Client: Which surface does this nanobody cover on its target, a bacterial YafQ family toxin from a type II toxin-antitoxin system?

The target: MMKIRFKKSFWKYYAKLTSKQRKAVDRAIVIFRKDPFSPKLRNHSLRGKLSDERSIVAGYDLRIIFREEGGYCLVIMITVGTHDEVYK

The starting nanobody: QVQLVESGGGLVQAGDSLRVSCAGSGFIPRLSVRGWFRQAPGKEREFVASIDWDGSTDYADSVRGRFTISRDNAESMMYLQMNSLKPEDTAVYYCAAGFDTYDTYRSESDYQYWGQGTQVTVSS

Co-folded model of the target and the binder:
């Protein structure tokens, strides 16, 4: 079973989202727990030679940044925000 | 700021039923595990019941079959229905919420937010 941990930074930005945005993020996390490679999530590695971070779609303009260990035995949800906020 | 507030405690007789509630305020995500713990005078706080964000429940052996945990995500509410109460159930009942996923939710350290408790007293 996949273990999911959330950094405090994730909750900091999550709390700033609207109610509609939080529902979209919640839905994405539900899909992710069942299948992190669902096509709906567009799970992909972030660019950068030293980056171990990955991204999934969490709504129209929302992304969740995470990392995984041991083939998704452990997932750390790092942050959430708009495309411009998380990729800059 | 997240706050959890228990209500519905009171004095009842053995064999009675009682429903305690836990109201959440602030940004409590729907994707949270909720739990009930209790502490009798002079004892360590112990696990009672948990409900995961997918609806999966767990119960301590001492309450299994008598207590039912439930949640209403639309209202950020959690409930513990306690039937066939015994004097041994006398305790302060605490609700708790956690955001991380674990294999079980029986440990206090699995939960990040706690209420202040509601007293349940069961007289013989």
């Amino acid at each position: 079973m996949m273990k999911i941990r959330f950094k405090k930074s994730f909750w900091k930005y999550y709390a700033k989202l609207t109610s509609k945005q939080r529902k979209a993020v919640d839905r994405a996390i539900v899909i992710f727990r069942k299948d992190p490679f669902s096509p709906k999530l567009r799970n992909h590695s972030l660019r950068g030679k030293l980056s171990d971070e990955r991204s999934i779609v969490a709504g129209y303009d929302l992304r969740i940044i995470f990392r995984e260990e041991g083939g998704y035995c452990l997932v750390i949800m790092i942050t959430v925000g708009t495309h411009d906020e998380v990729y800059k | 700021q997240v706050q959890l507030v228990e209500s519905g405690g009171g004095l009842v007789q053995a064999g009675d039923s009682l429903r305690v509630s836990c109201a959440g305020s602030g940004f409590i995500p729907r994707l949270s595990v909720r739990g009930w713990f209790r502490q009798a005078p002079g004892k360590e706080r112990e696990f009672v019941a948990s409900i995961d964000w997918d609806g999966s429940t767990d119960y301590a052996d001492s309450v299994r079959g008598r207590f039912t945990i439930s949640r209403d995500n639309a209202e950020s509410m959690m409930y513990l229905q306690m039937n066939s109460l015994k004097p041994e159930d006398t305790a302060v009942y605490y609700c708790a919420a956690g955001f991380d996923t674990y294999d079980t939710y029986r440990s206090e350290s699995d939960y990040q937010y706690w209420g202040q408790g509601t007293q349940v007293t069961v007289s013989s």

Consultant: It covers a helical face and a neighbouring strand. With each chain numbered sequentially, CDR1 lies across target W11, Y14, A15, D26 and I29, while CDR2 meets target I29, V30 and R33. CDR3 touches target W11 and follows the strand from I4 to F6. All structures and outcomes here are computed, not measured. Each round's substitutions go into the template, the best design so far.

Client: If we introduce F27→G/R30→Y/L31→G, should we expect improvement?

Consultant: No, expect a decline. Binder F27 rests on target Y14 and A15, and binder L31 on target D26 and I29, while binder R30 only grazes D26. The variant has no reliable placement, plausibly because the glycines remove hydrophobic packing and loosen CDR1.

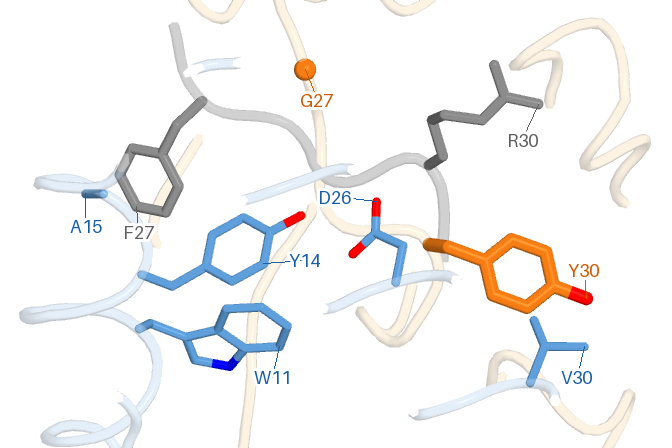
R30→Y and F27→G near target Y14, A15 and D26, with old side chains gray, new ones orange and target residues blue. Each close-up shows one of several predicted models, with close polar atoms joined by dashes; a bond that most other predictions lack is treated as absent in the text.

Client: Does F27→N/P29→Y/D52→I hold on as well as the template?

Consultant: No, it is predicted to hold on less well, and its position is uncertain. Binder P29 sits against target W11 and Y14, where tyrosine may be too bulky. Asparagine offers less nonpolar surface than binder F27, and isoleucine cannot reproduce binder D52's salt bridge to target R33.

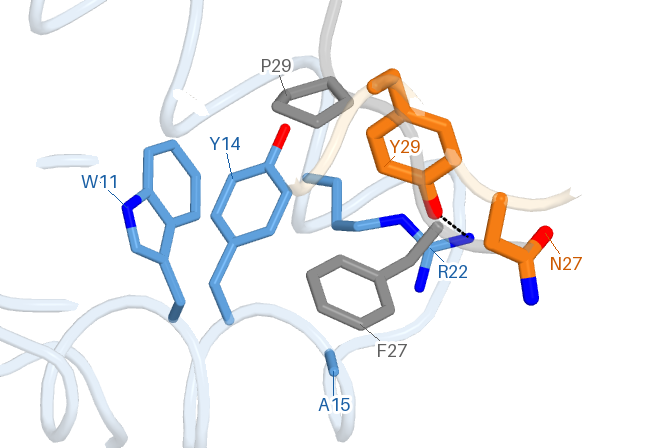
P29→Y and F27→N beside target W11, Y14, A15 and R22.

Client: Is F99→I/D100→L a better, worse or equivalent binder?

Consultant: A worse one, by prediction. Binder F99 lies against target W11, while binder D100 touches target R5 and hydrogen-bonds to the backbone of F6. The new contacts are unclear, but a leucine side chain cannot form that bond.

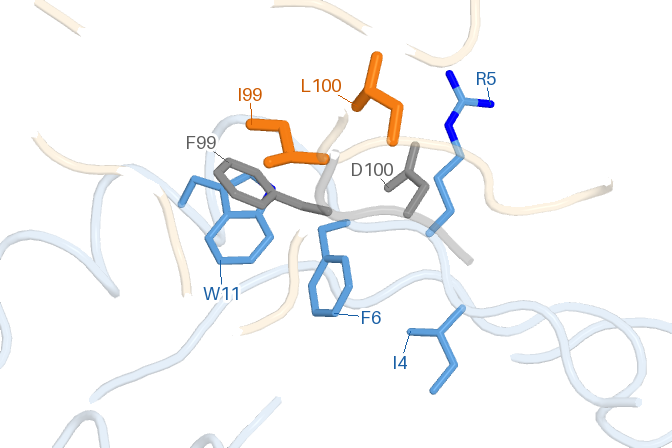
D100→L and F99→I with target I4, R5, F6 and W11.

Client: Good or bad for binding: R30→H/D52→Y?

Consultant: Bad, as modelled, with no dependable arrangement. Binder R30 has little contact to lose, so I suspect removing the negative charge opposite target R33, although the two effects are not separated.

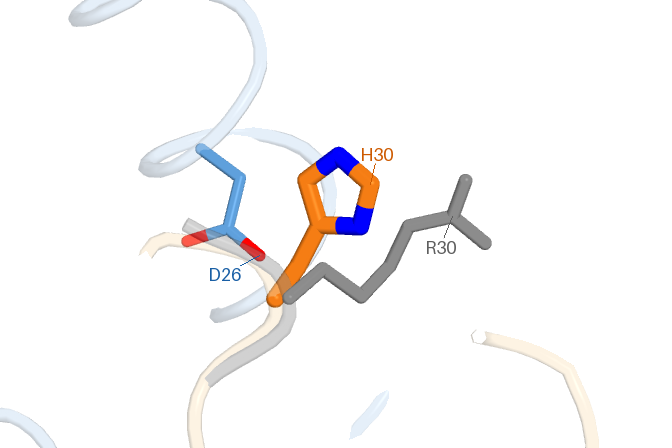
R30→H next to target D26.

Client: Is L31→G/F99→L/D103→S harmful or helpful?

Consultant: Harmful, the prediction suggests. Binder D103 merely brushes target K3, so thinner packing against target D26, I29 and W11 from the other substitutions may explain why no clear fit emerges.

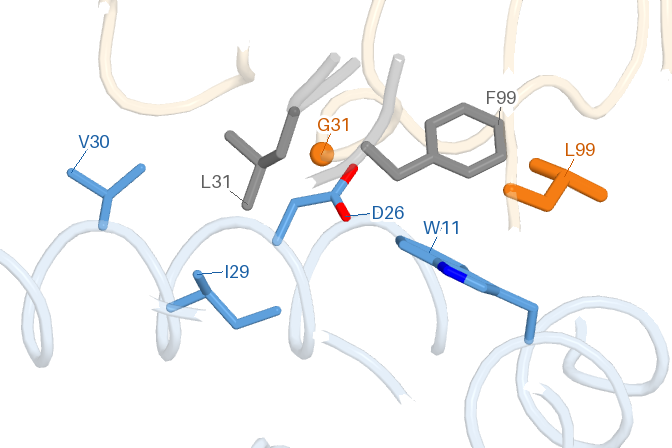
L31→G and F99→L near target W11, D26, I29 and V30.

Client: Is R30→K/F99→Y worse at binding than the template?

Consultant: Yes, it is predicted to be worse, and cannot be placed confidently. Lysine keeps the charge, and tyrosine only adds a hydroxyl to the ring facing target W11. That polar group may be awkward to bury, but the contacts do not settle it.

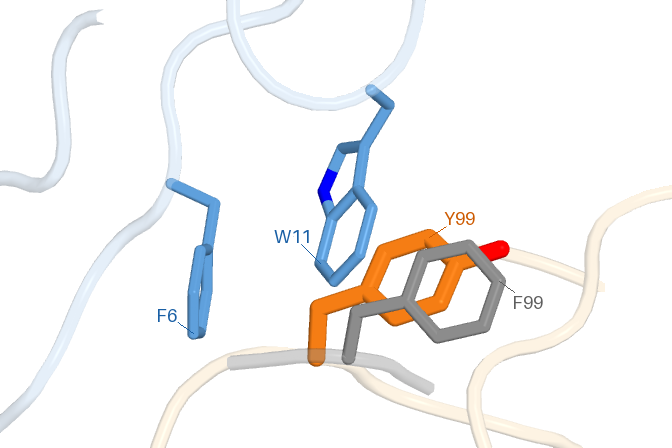
F99→Y beside target F6 and W11.

Client: Should we expect F27→Y/D100→L to improve the binder?

Consultant: No, expect a decline, with the geometry unresolved. The ring facing target Y14 and A15 gains a hydroxyl, and a hydrocarbon replaces the acid beside positively charged target R5. The second is the larger chemical change and my main suspect.

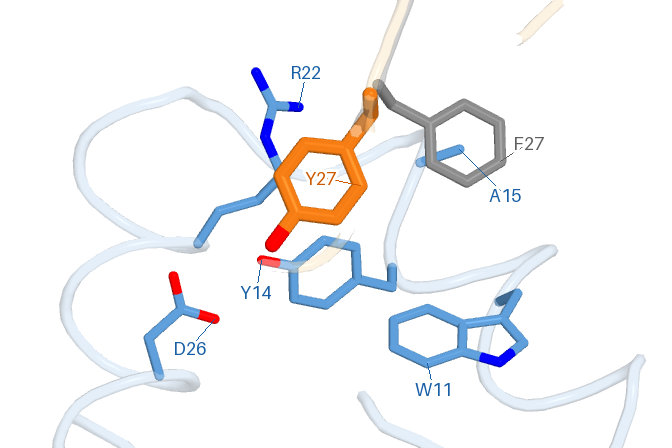
F27→Y laid onto the template's pose, near target Y14, A15 and R22.

Client: Does P29→A/D52→N/D100→R still grip the target as well?

Consultant: No, its expected grip is weaker and its placement doubtful. Alanine lacks proline's rigid ring, asparagine removes the charge paired with target R33, and arginine could repel target R5. The starting design remains the template.

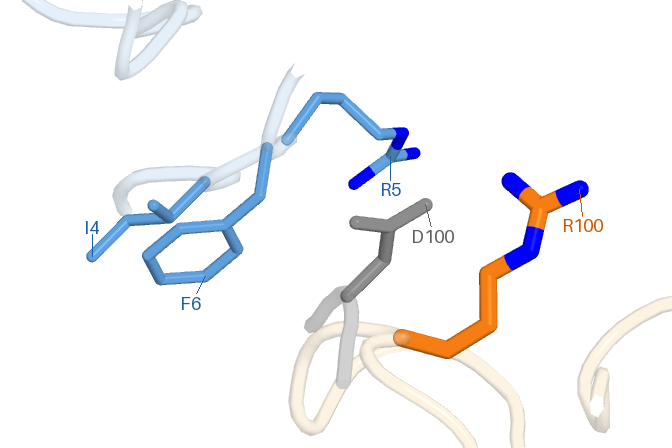
D100→R overlaid on the template's pose, with target I4, R5 and F6.

Client: How does L31→F/W53→F compare: better, worse or equivalent?

Consultant: It is a better predicted binder and becomes the template. Binder F31 keeps leucine's contacts with target D26 and I29 and also reaches F6 and W11, while its backbone hydrogen-bonds to target R33. The smaller binder F53 gives up target I29 but retains V30 and R33. New hydrogen bonds also join binder R30's backbone to target D26, and binder T101 to target M2's backbone. The ring at binder 31 probably fills the aromatic patch more fully, though neither substitution is isolated.

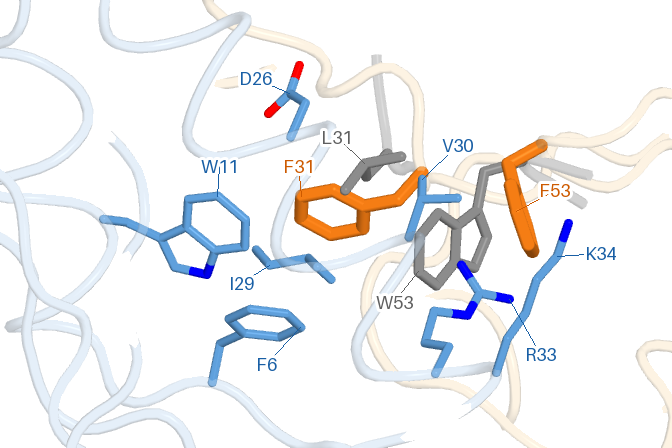
L31→F and W53→F among target F6, W11, D26, I29, V30 and R33.

Client: Is G98→A/F99→M good or bad for binding?

Consultant: Good, as computed, so both carry forward. Binder M99 touches target F6 as well as W11, perhaps because its flexible chain adapts to both rings. Binder A98 makes no consistent contact, though it could stiffen the loop. Elsewhere, binder G26's backbone gains a hydrogen bond to target R22, and binder F27 loses target Y14.

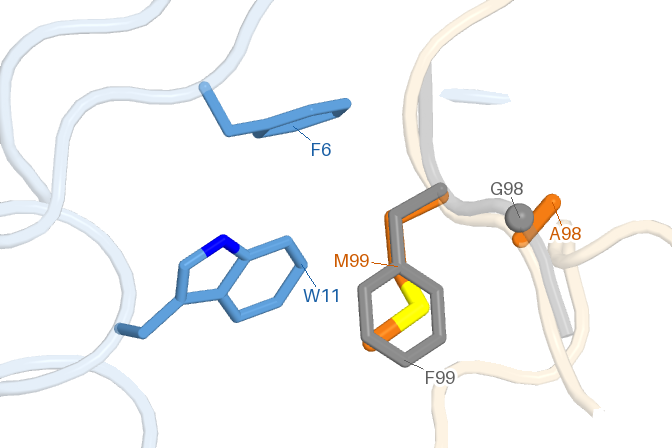
F99→M and G98→A with target F6 and W11.

Client: Would F53→V/D100→H be harmful or helpful?

Consultant: Very harmful, according to the prediction, leaving no trustworthy pose. Valine may fall short of target V30, which binder F53 covers, and histidine lacks the carboxylate that seems to suit target R5 and the F6 backbone.

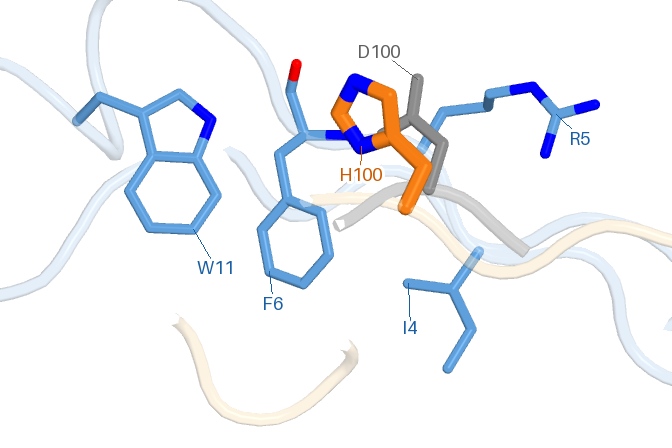
D100→H superimposed on the template's pose, near target R5, F6 and W11.

Client: Does D52→T/D100→K bind worse than the template?

Consultant: Yes, it is predicted to be far worse, with no settled position. The acids facing target R33 and R5 both disappear, and lysine adds a positive charge, so lost charge complementarity is a likely cause.

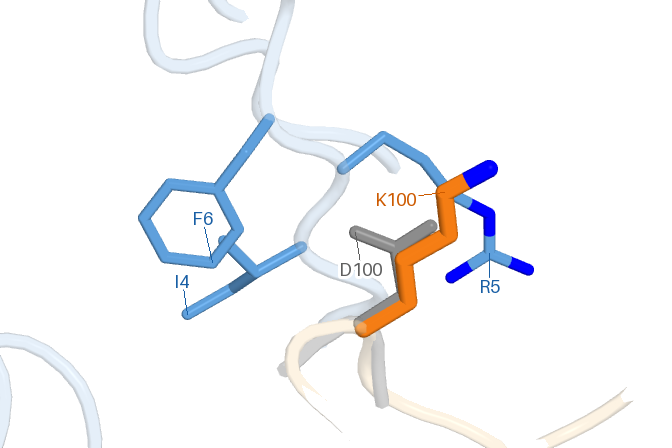
D100→K laid onto the template's pose, beside target I4, R5 and F6.

Client: With F31→Y/D100→S/Y102→F, should we expect improvement?

Consultant: No, expect a steep decline. Binder F31 nestles against target F6, D26 and I29, where an extra hydroxyl may not fit. Binder D100 and Y102 both touch target R5, and lose a charge and a hydroxyl respectively. With three changes and no reliable structure, blame cannot be assigned.

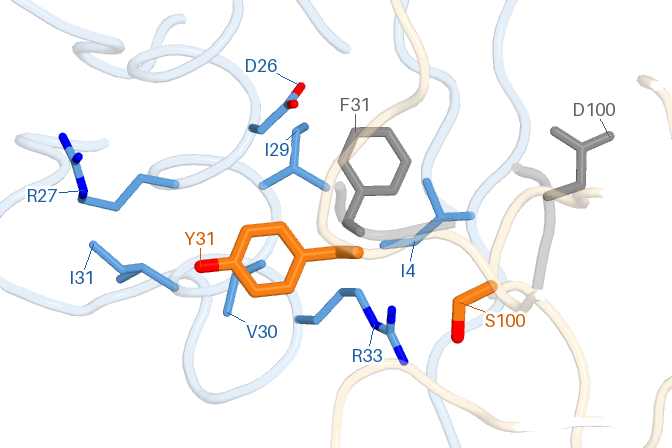
F31→Y and D100→S overlaid on the template's pose, near target I4, D26, I29 and R33.

Client: Does F27→Y/R30→E/T101→F hold on as well as before?

Consultant: Yes, and even better in the prediction, making it the template. Binder F101 keeps its main-chain hydrogen bonds to target I4 and R5. It loses threonine's side-chain bond but extends its packing from target I4 to F6, I29 and R33, suggesting room for a hydrophobic group. Binder Y27 regains target Y14. Binder E30 removes a like-charge pairing with target K23 but creates one with D26. Binder D103 gains a salt bridge to target K3, while binder G26 and F31 lose their backbone bonds to the target. Credit belongs to the combination.

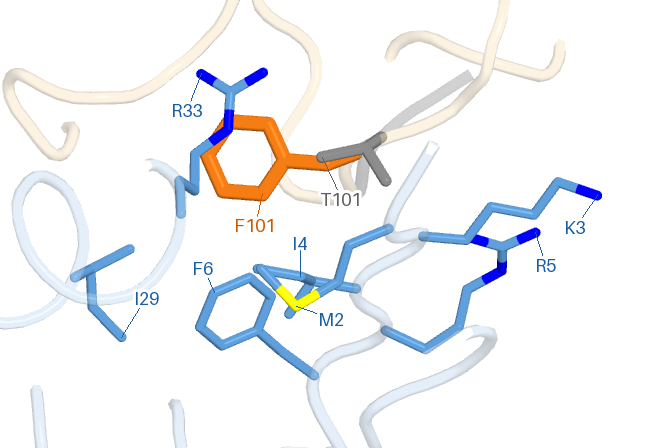
T101→F among target I4, R5, F6, I29 and R33.

Client: Evaluate Y27→F/M99→F/F101→I: better, worse or equivalent?

Consultant: Better, as modelled, and it takes over as the template. The restored phenylalanines keep their predecessors' partners: target Y14, A15 and R22 for binder 27, and target W11 for binder 99. Binder I101 retains the backbone pairing with target I4 and packing on I4 and R33, but loses target F6, I29 and the bond to R5. Binder P29 leaves target Y14, binder Y102 leaves target R5, and binder D103 trades its salt bridge for contact with target M1. These contacts do not explain the gain, though isoleucine's preference for strand conformations might contribute.

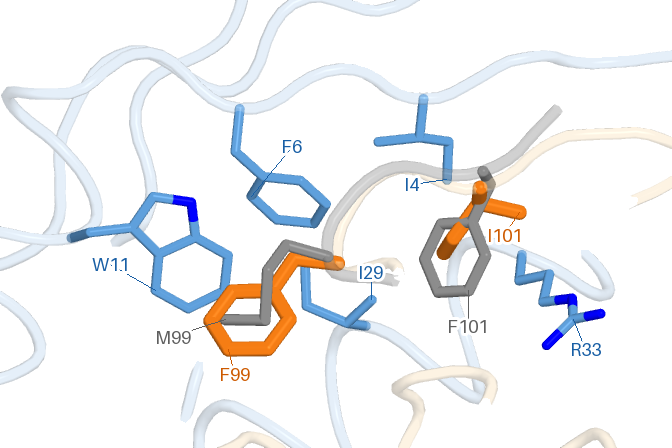
F101→I and M99→F with target I4, F6, W11, I29 and R33.

Client: Good or bad for binding: P29→I/E30→H/D103→F?

Consultant: Very bad, by prediction, with no convincing placement. Binder P29 rests on target W11, binder E30's backbone bonds to target D26, and binder D103 touches target M1. Replacing proline may reshape CDR1, which would fit the earlier declines involving that position.

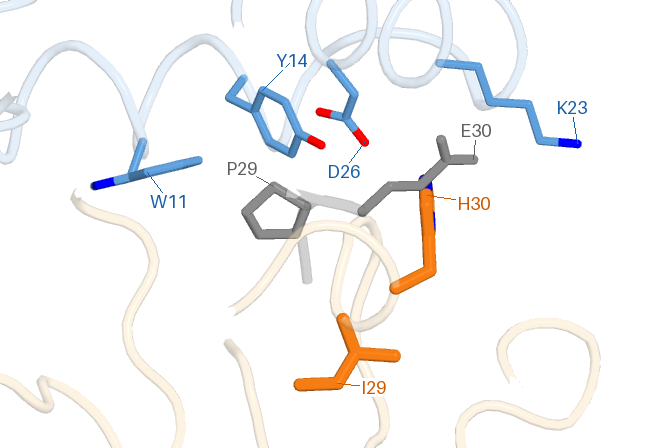
E30→H and P29→I superimposed on the template's pose, near target W11, Y14, K23 and D26.

Client: Is F53→Y/D103→G harmful or helpful?

Consultant: Harmful, the computation indicates, so the template stands. Binder Y53 still covers target V30, but binder G103 no longer holds the contact with target M1. That loss, a looser loop or the added hydroxyl could be responsible.

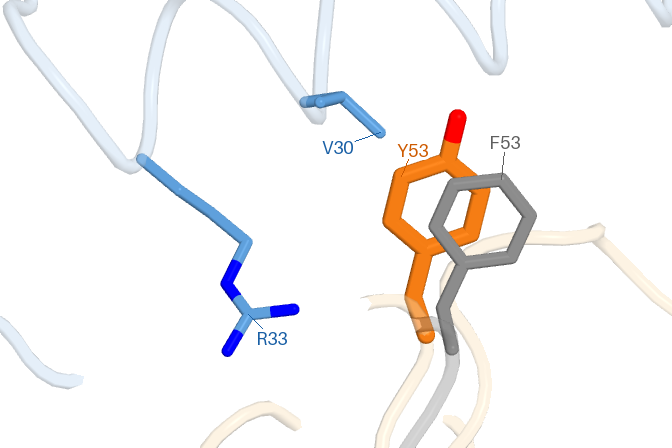
F53→Y beside target V30 and R33.

Client: Which design is best overall?

Consultant: The one carrying R30→E/L31→F/W53→F/G98→A/T101→I relative to the start. It is predicted to bind far better, with a confidently modelled interface.

Its sequence: QVQLVESGGGLVQAGDSLRVSCAGSGFIPEFSVRGWFRQAPGKEREFVASIDFDGSTDYADSVRGRFTISRDNAESMMYLQMNSLKPEDTAVYYCAAAFDIYDTYRSESDYQYWGQGTQVTVSS

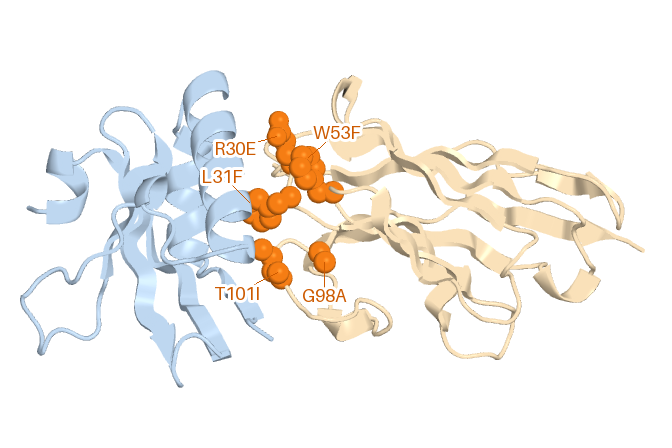
The whole final complex, with the target pale blue, the binder pale orange and side chains that differ from the start as orange spheres.

Client: What does this target want from a binder?

Consultant: The predictions favor a hydrophobic centre flanked by acids. Binder F31 meets target F6, W11, D26 and I29, binder P29 and F99 cover target W11, and binder F53 covers target V30. An aromatic ring at binder 27 suits target Y14, A15 and R22. At binder 101, isoleucine or phenylalanine supplies packing while the backbone pairs with target I4. Methionine also appears acceptable at binder 99.

The acids are binder D52, opposite target R33, and binder D100, beside target R5 and the F6 backbone. Every variant replacing either acid or binder P29 fares worse, although always alongside other substitutions. With that same caution, the predictions favor avoiding glycine at binder 27 or 31, positive charge at 100, and added ring hydroxyls at 31, 53 or 99.